User: Which surface of this autophagy-related protein from malvids does the minibinder cover?

Target: MQIIVEKAVKSDVPDLDQKKYLVPADLTVGQFVHVVRKRIKLSAEKAIFVFVNNTLPSTAALMSAIYEENKDEDGFLYLTYSGEHTFGVNSQ

Starting binder: SREEEWLRILKAKNLAEAHAKAREVVDLVARERGARLLSFEAEGDEVKAVLAPFSDPNIHIFVDFQFDPGGKILMITIDERYVSEEEQ

Computed backbone of the complex, before any changes:
């Protein structure tokens, strides 16, 4: 399944060089967050949060389930990462 | 689909097998795209390859693989970028 990962507009975490990712169906959200942390080389003490439609999904959820429920018409799942537990710009 | 085929090829039981499987996928991408392999580096849980299409060698294709410690594929990225001598 294909995923596009973007940084939240006002987050101070490092940027990803690449936004498009192919992941296996049996990956959990928690495993994917770990992969994102490693690729942005975030300090161990800093938190990172991955959002789907401005909502923080369960880390135990399967990425395949998130994908099927939230994929765009173009076939990609769009995710946002941030250093804040609320989606800062859109935390209405 | 092509991506599902890559994921099937990448099933491995250890990192050494994962590296060999990643090379198989890189070779497949190179043949399908009509590209030359410029580099292939496999260290630990990561494999990085760079390809250049014969049609335009100033395009580089970056293929990155991330594995867990047991050799299970976690993620693949493929990115095509124009690369000039001034950008290197």
């Amino acid at each position: 399944m294909q995923i596009i990962v973007e940084k939240a507009v006002k987050s101070d975490v490092p940027d990803l060089d690449q936004k498009k990712y192919l992941v296996p169906a049996d990956l959990t959200v928690g495993q994917f967050v770990h992969v994102v942390r490693k690729r942005i080389k975030l300090s161990a003490e800093k938190a990172i949060f991955v959002f789907v439609n401005n909502t923080l999904p369960s880390t135990a959820a399967l990425m395949s389930a998130i994908y099927e429920e939230n994929k765009d018409e173009d076939g990609f799942l769009y995710l946002t990462y941030s250093g804040e537990h609320t989606f800062g710009v859109n935390s209405q | 689909s092509r991506e599902e085929e890559w994921l099937r090829i990448l099933k491995a039981k250890n990192l050494a097998e994962a590296h060999a499987k990643a090379r198989e996928v890189v070779d497949l991408v190179a043949r399908e795209r009509g590209a030359r392999l410029l580099s292939f580096e496999a260290e630990g849980d990561e494999v990085k390859a760079v390809l250049a299409p014969f049609s335009d060698p100033n395009i580089h294709i970056f293929v990155d693989f991330q594995f867990d410690p047991g050799g299970k594929i976690l993620m693949i990225t493929i990115d095509e970028r124009y690369v000039s001598e001034e950008e290197q």

Model: It covers the target strand carrying Tyr21 and Leu22, the flanking loops, and the helix bearing Val35, Lys38 and Arg39. The binder's fourth strand pairs with that target strand, its first helix rests on Leu22, and salt bridges reach the target's Asp26, Lys38 and Arg39. All structures and binding outcomes here are computed, not measured. Each round is compared with the reference, the best design so far.

User: Does Leu7→Val in the binder raise, lower or preserve binding?

Model: It lowers predicted binding. Leu7, in the first helix, lies against the target's Leu22, whereas valine meets Pro24 instead. The shorter side chain probably covers this hydrophobic patch less well. Leucine stays.

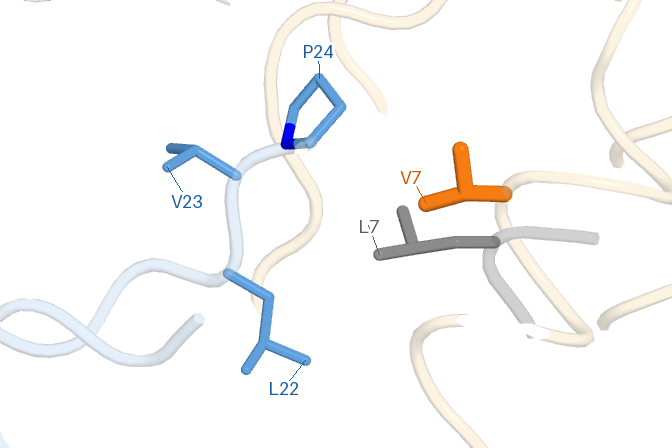
Leu7→Val beside Leu22, Val23 and Pro24, with the old side chain gray, the new one orange and target residues blue. Here and below, any dashes link polar atoms that lie close in one sampled model; the text goes by what most predictions agree on, which may be fewer bonds.

User: What is the binding consequence of Leu74→Met?

Model: Essentially unaltered binding is predicted. On the fourth strand, methionine keeps leucine's contacts with the target's Leu27 and Val35 and adds Gln31. Binder Asp79 also gains a hydrogen bond to target Gln18, but the reference stands.

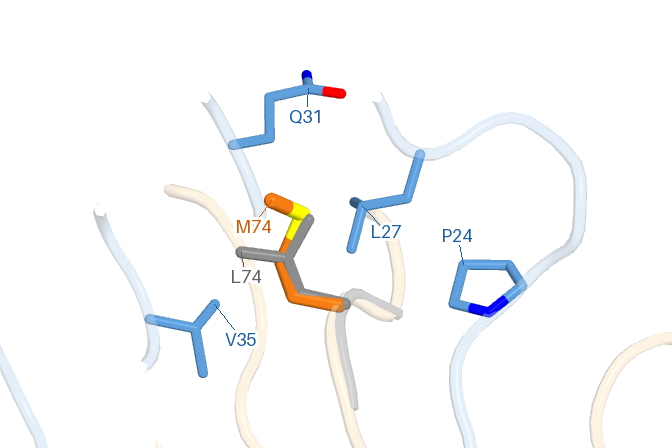
Leu74→Met with target Pro24, Leu27, Gln31 and Val35.

User: Up, down or flat for Glu46→Gln?

Model: Flat, by prediction. Neither side chain at this second-strand position keeps a steady hold on the target, which may be why the charge matters little.

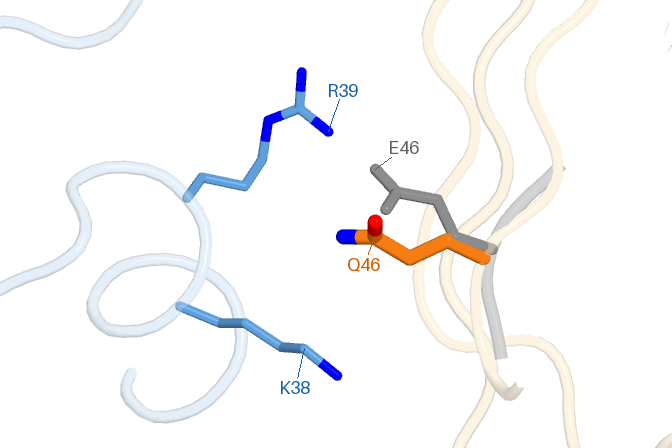
Glu46→Gln with target Lys38 and Arg39.

User: Does Gln66→Leu strengthen, weaken or preserve binding?

Model: It strengthens modelled binding. Glutamine on the third strand touches the target's Lys38. Leucine keeps that contact and reaches Val35, while binder Asp64 settles against target Arg39. A nonpolar side chain plausibly suits the surface formed by valine and the hydrocarbon stem of lysine. This variant becomes the reference.

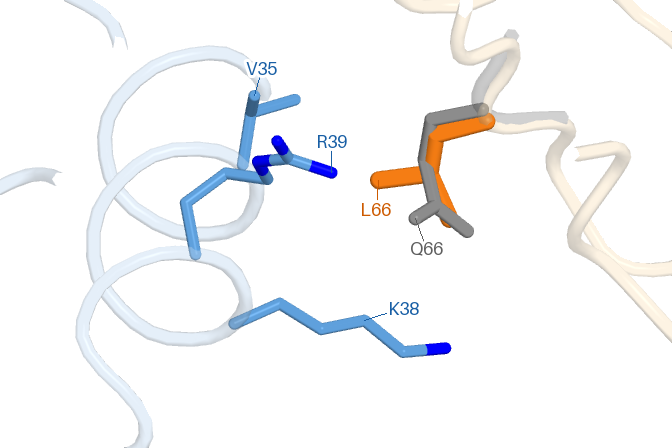
Gln66→Leu with target Val35, Lys38 and Arg39.

User: How would you summarise Leu7→Phe?

Model: Enhanced binding is predicted. Where leucine meets only the target's Leu22, phenylalanine spans Leu22, Val23 and Pro24. The broad ring probably buries more of this nonpolar stretch. Binder Asp64 loses its packing against target Arg39, yet the variant comes out ahead, and Phe7 joins Leu66 in the reference.

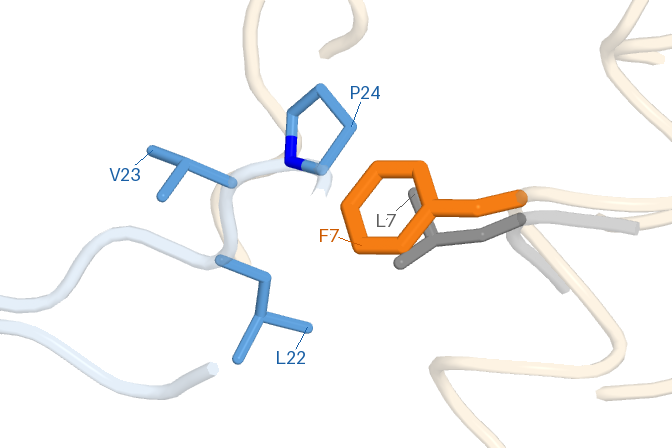
Leu7→Phe with target Leu22, Val23 and Pro24.

User: On this reference, is Glu46→Gln up, down or flat?

Model: Flat again in the predictions. Glutamate only grazes the target's Arg39, and glutamine only brushes Lys38, so the position seems peripheral. Glu46 stays.

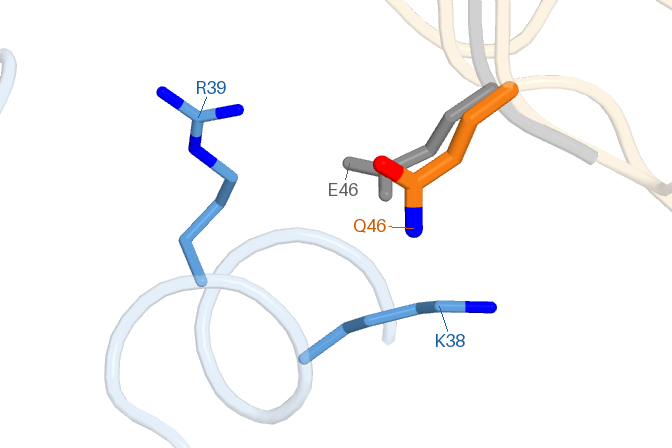
Glu46→Gln near target Lys38 and Arg39.

User: Does Met75→Ser raise, lower or preserve binding?

Model: It preserves computed binding. Methionine on the fourth strand lies against the target's Tyr21, Val35 and Arg39, while little serine retains only Val35. The contacts do not explain why that loss is tolerated. The reference keeps methionine.

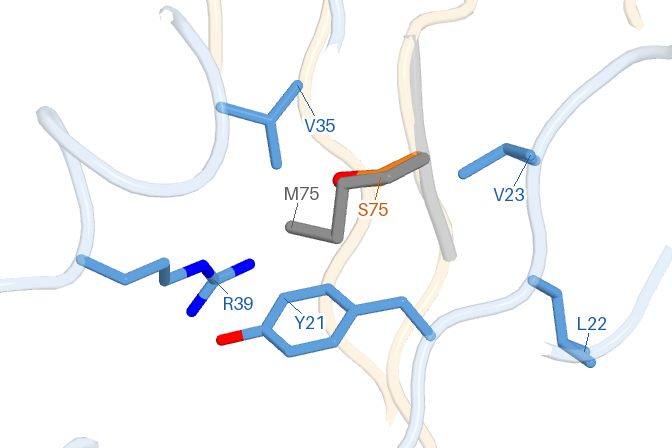
Met75→Ser with target Tyr21, Leu22, Val23, Val35 and Arg39.

User: What does Phe7→Trp mean for binding?

Model: Much the same binding is expected. Tryptophan covers the target's Leu22, Val23 and Pro24 just as phenylalanine does, so its larger ring system appears to fit without adding anything useful. Phe7 remains.

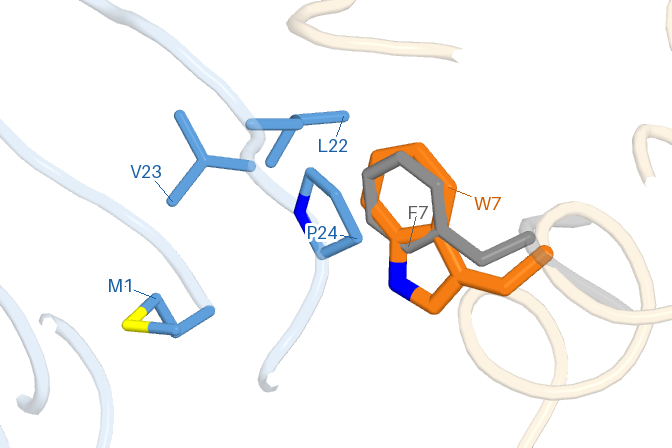
Phe7→Trp with target Met1, Leu22, Val23 and Pro24.

User: Up, down or flat for Ala20→Glu?

Model: The prediction is flat. This position in the binder's second helix lies away from the target, and neither alanine nor the charged glutamate engages it.

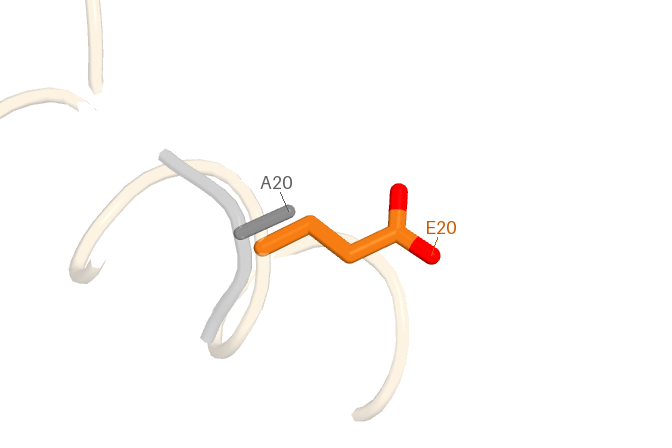
Ala20→Glu, with no target residue close enough to draw.

User: Is binding raised, lowered or preserved by Phe7→Tyr?

Model: Lowered, the predictions say. Tyrosine still rests on the target's Val23 and Pro24 and hydrogen-bonds to the backbone of Leu22 and Val23, but it gives up phenylalanine's packing against Leu22. Satisfying the hydroxyl may pull the ring out of place. Valine also loses that packing and fares worse, which suggests that Leu22 is the important partner. Phe7 stays.

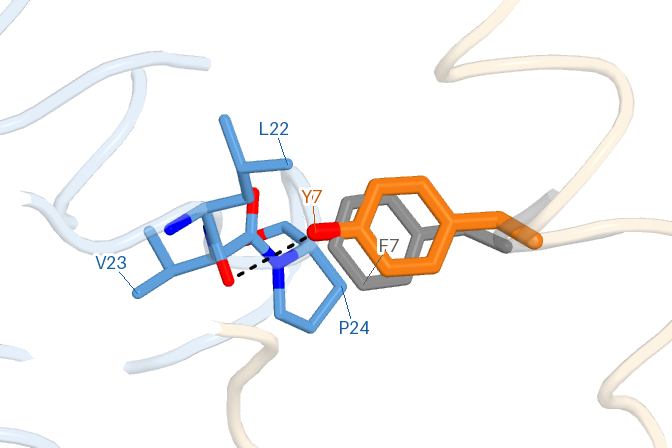
Phe7→Tyr with target Leu22, Val23 and Pro24.

User: Summarise the consequence of Leu66→Ile.

Model: Reduced predicted binding. Isoleucine leaves the target's Val35 and Lys38 for Arg39. Elsewhere, binder Met75 picks up target Val23 and Phe32, and binder Ile78 meets target Leu22, without making up the difference. The isomers are similarly hydrophobic, so branching next to the backbone probably gives the poorer fit. Leu66 is retained.

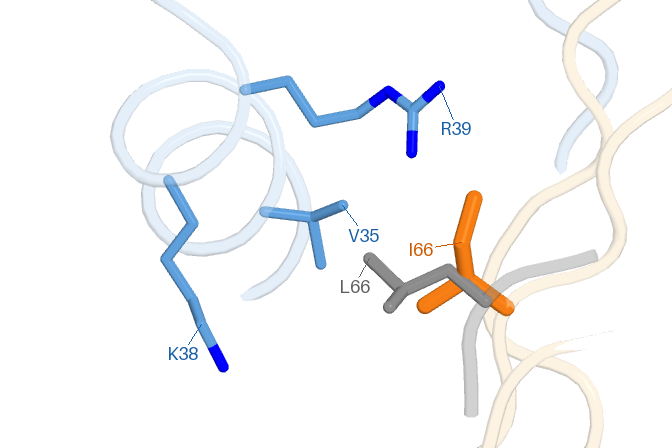
Leu66→Ile with target Val35, Lys38 and Arg39.

User: Does Ile76→Met send binding up, down or leave it flat?

Model: Flat, as modelled. Both residues touch the target's Leu22 and form the same backbone hydrogen bond with it. That pairing uses main-chain atoms, which may explain the tolerance on this fourth strand. Binder Thr77 gains a hydrogen bond to target Gln18, with no evident benefit.

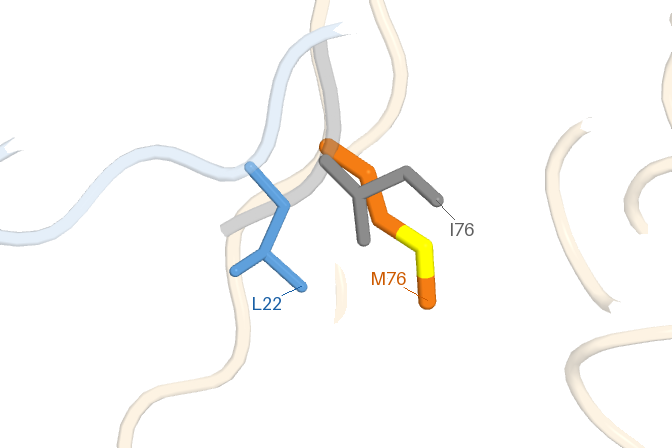
Ile76→Met with target Leu22.

User: Does Leu74→Tyr raise, lower or preserve binding?

Model: It preserves predicted binding. In the current reference, leucine touches the target's Val35, while tyrosine also reaches Leu27, Gln31 and His34. As with methionine, a wider footprint brings no clear advantage, so Leu74 stays.

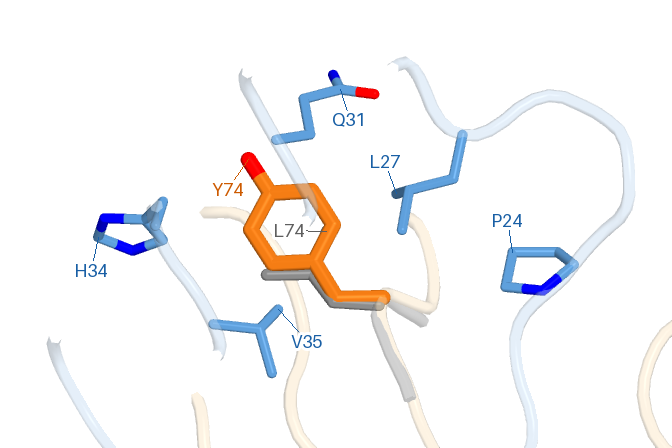
Leu74→Tyr with target Pro24, Leu27, Gln31, His34 and Val35.

User: What is the consequence of Asp79→Pro?

Model: Computed binding is about unaltered. Proline loses aspartate's contact with the target's Gln18, and the fourth strand's other contacts shift. Binder Thr77 hydrogen-bonds to Gln18, binder Ile78 gains backbone pairing and packing with target Lys20, and binder Ile76 stops packing against target Leu22. These gains and losses may cancel.

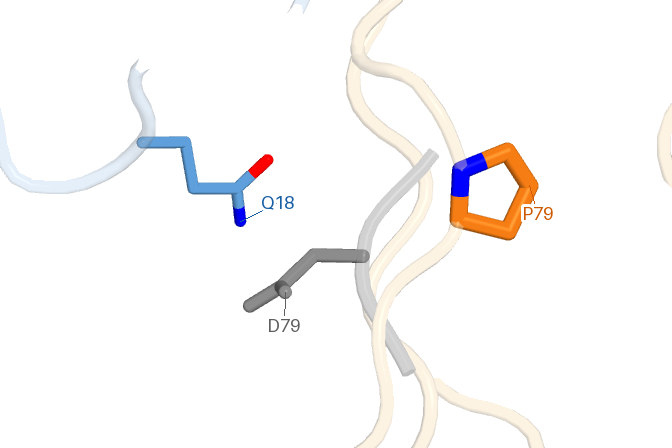
Asp79→Pro with target Gln18.

User: Up, down or flat for Asn58→Ser?

Model: Flat, by prediction. This exchanges small polar residues in a binder loop, and neither makes lasting contact with the target.

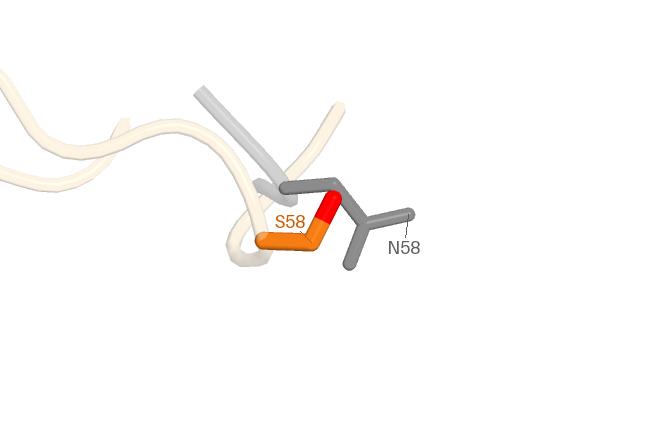
Asn58→Ser, with no target residue near enough to show.

User: Does Asp64→Leu strengthen, weaken or preserve binding?

Model: It is expected to preserve it. Aspartate on the third strand forms a salt bridge with the target's Arg39, and leucine leans against that residue instead. Arginine offers both a charged tip and a hydrocarbon stem, so one interaction may replace the other. Asp64 remains.

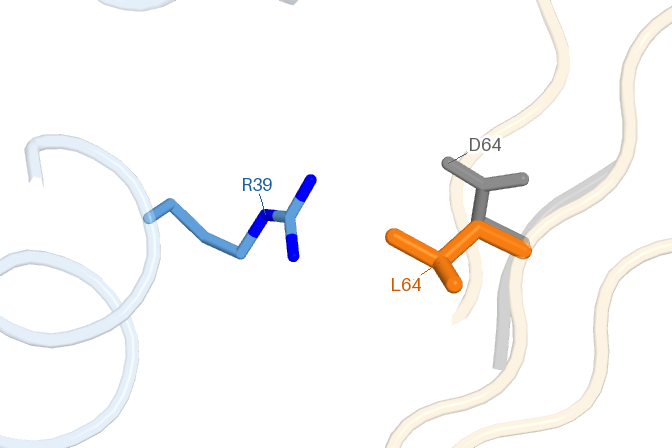
Asp64→Leu with target Arg39.

User: How would you sum up Asp79→Glu?

Model: Little change in modelled binding. The longer glutamate keeps the contact with the target's Gln18 and adds a hydrogen bond to it. Such bonds compete with water, which may be why it brings no clear gain. The reference is unchanged.

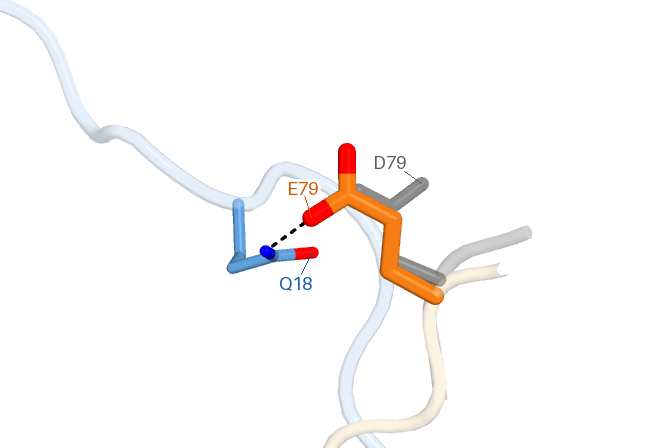
Asp79→Glu with target Gln18.

User: Up, down or flat for Pro53→Lys?

Model: Up, in the predictions. Neither residue at this second-strand position has a steady target partner, so the contacts do not explain the result. Proline lacks a backbone amide hydrogen and often suits strands poorly, so replacing it might help the binder's fold, but that is conjecture. Lys53 enters the reference.

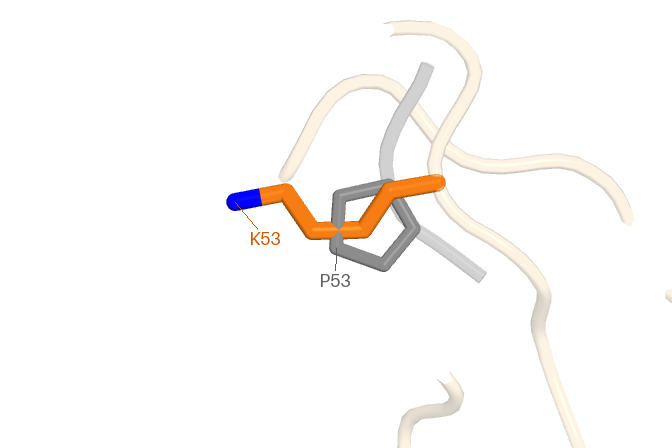
Pro53→Lys, with no target residue within drawing range.

User: Which design ranks highest overall?

Model: The one carrying Leu7→Phe + Pro53→Lys + Gln66→Leu. Its predicted binding is far better than the starting design's, and its interface is modelled with confidence.

Final binder: SREEEWFRILKAKNLAEAHAKAREVVDLVARERGARLLSFEAEGDEVKAVLAKFSDPNIHIFVDFLFDPGGKILMITIDERYVSEEEQ

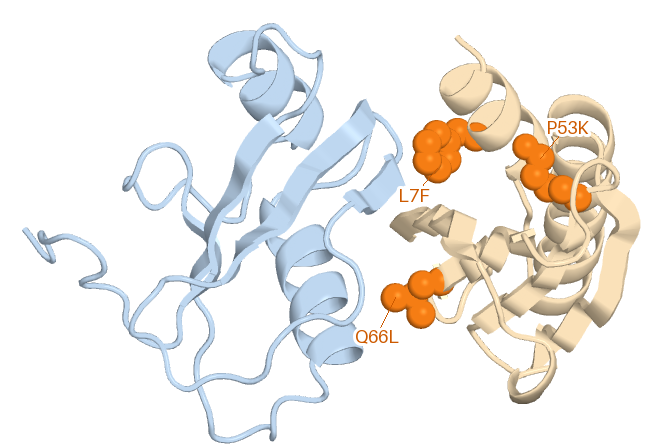
The final complex, with the target pale blue, the binder pale orange and the side chains that differ from the start as orange spheres.

User: What does this target want from a binder?

Model: The predictions favor well-fitted hydrophobic side chains around a paired strand. Binder position 7 does best with phenylalanine or tryptophan spanning the target's Leu22, Val23 and Pro24. Position 66 does best with leucine against the target's Val35 and Lys38. Away from the interface, lysine is preferred to proline at binder position 53.

On the binder's fourth strand, isoleucine or methionine at 76 maintains the backbone pairing with target Leu22. Its neighbours are permissive: 74 accepts leucine, methionine or tyrosine, and 75 accepts methionine or serine, all touching target Val35. Binder Asp45, Asp64 and Lys72 form salt bridges with target Lys38, Arg39 and Asp26 respectively, though leucine serves equally at 64 and the others are untested.

The predictions argue against valine or tyrosine at binder position 7, where both lose the packing against target Leu22, and against isoleucine or glutamine at 66, where neither reaches target Val35. They show little return from extra bulk at 74 or added hydrogen bonds to target Gln18.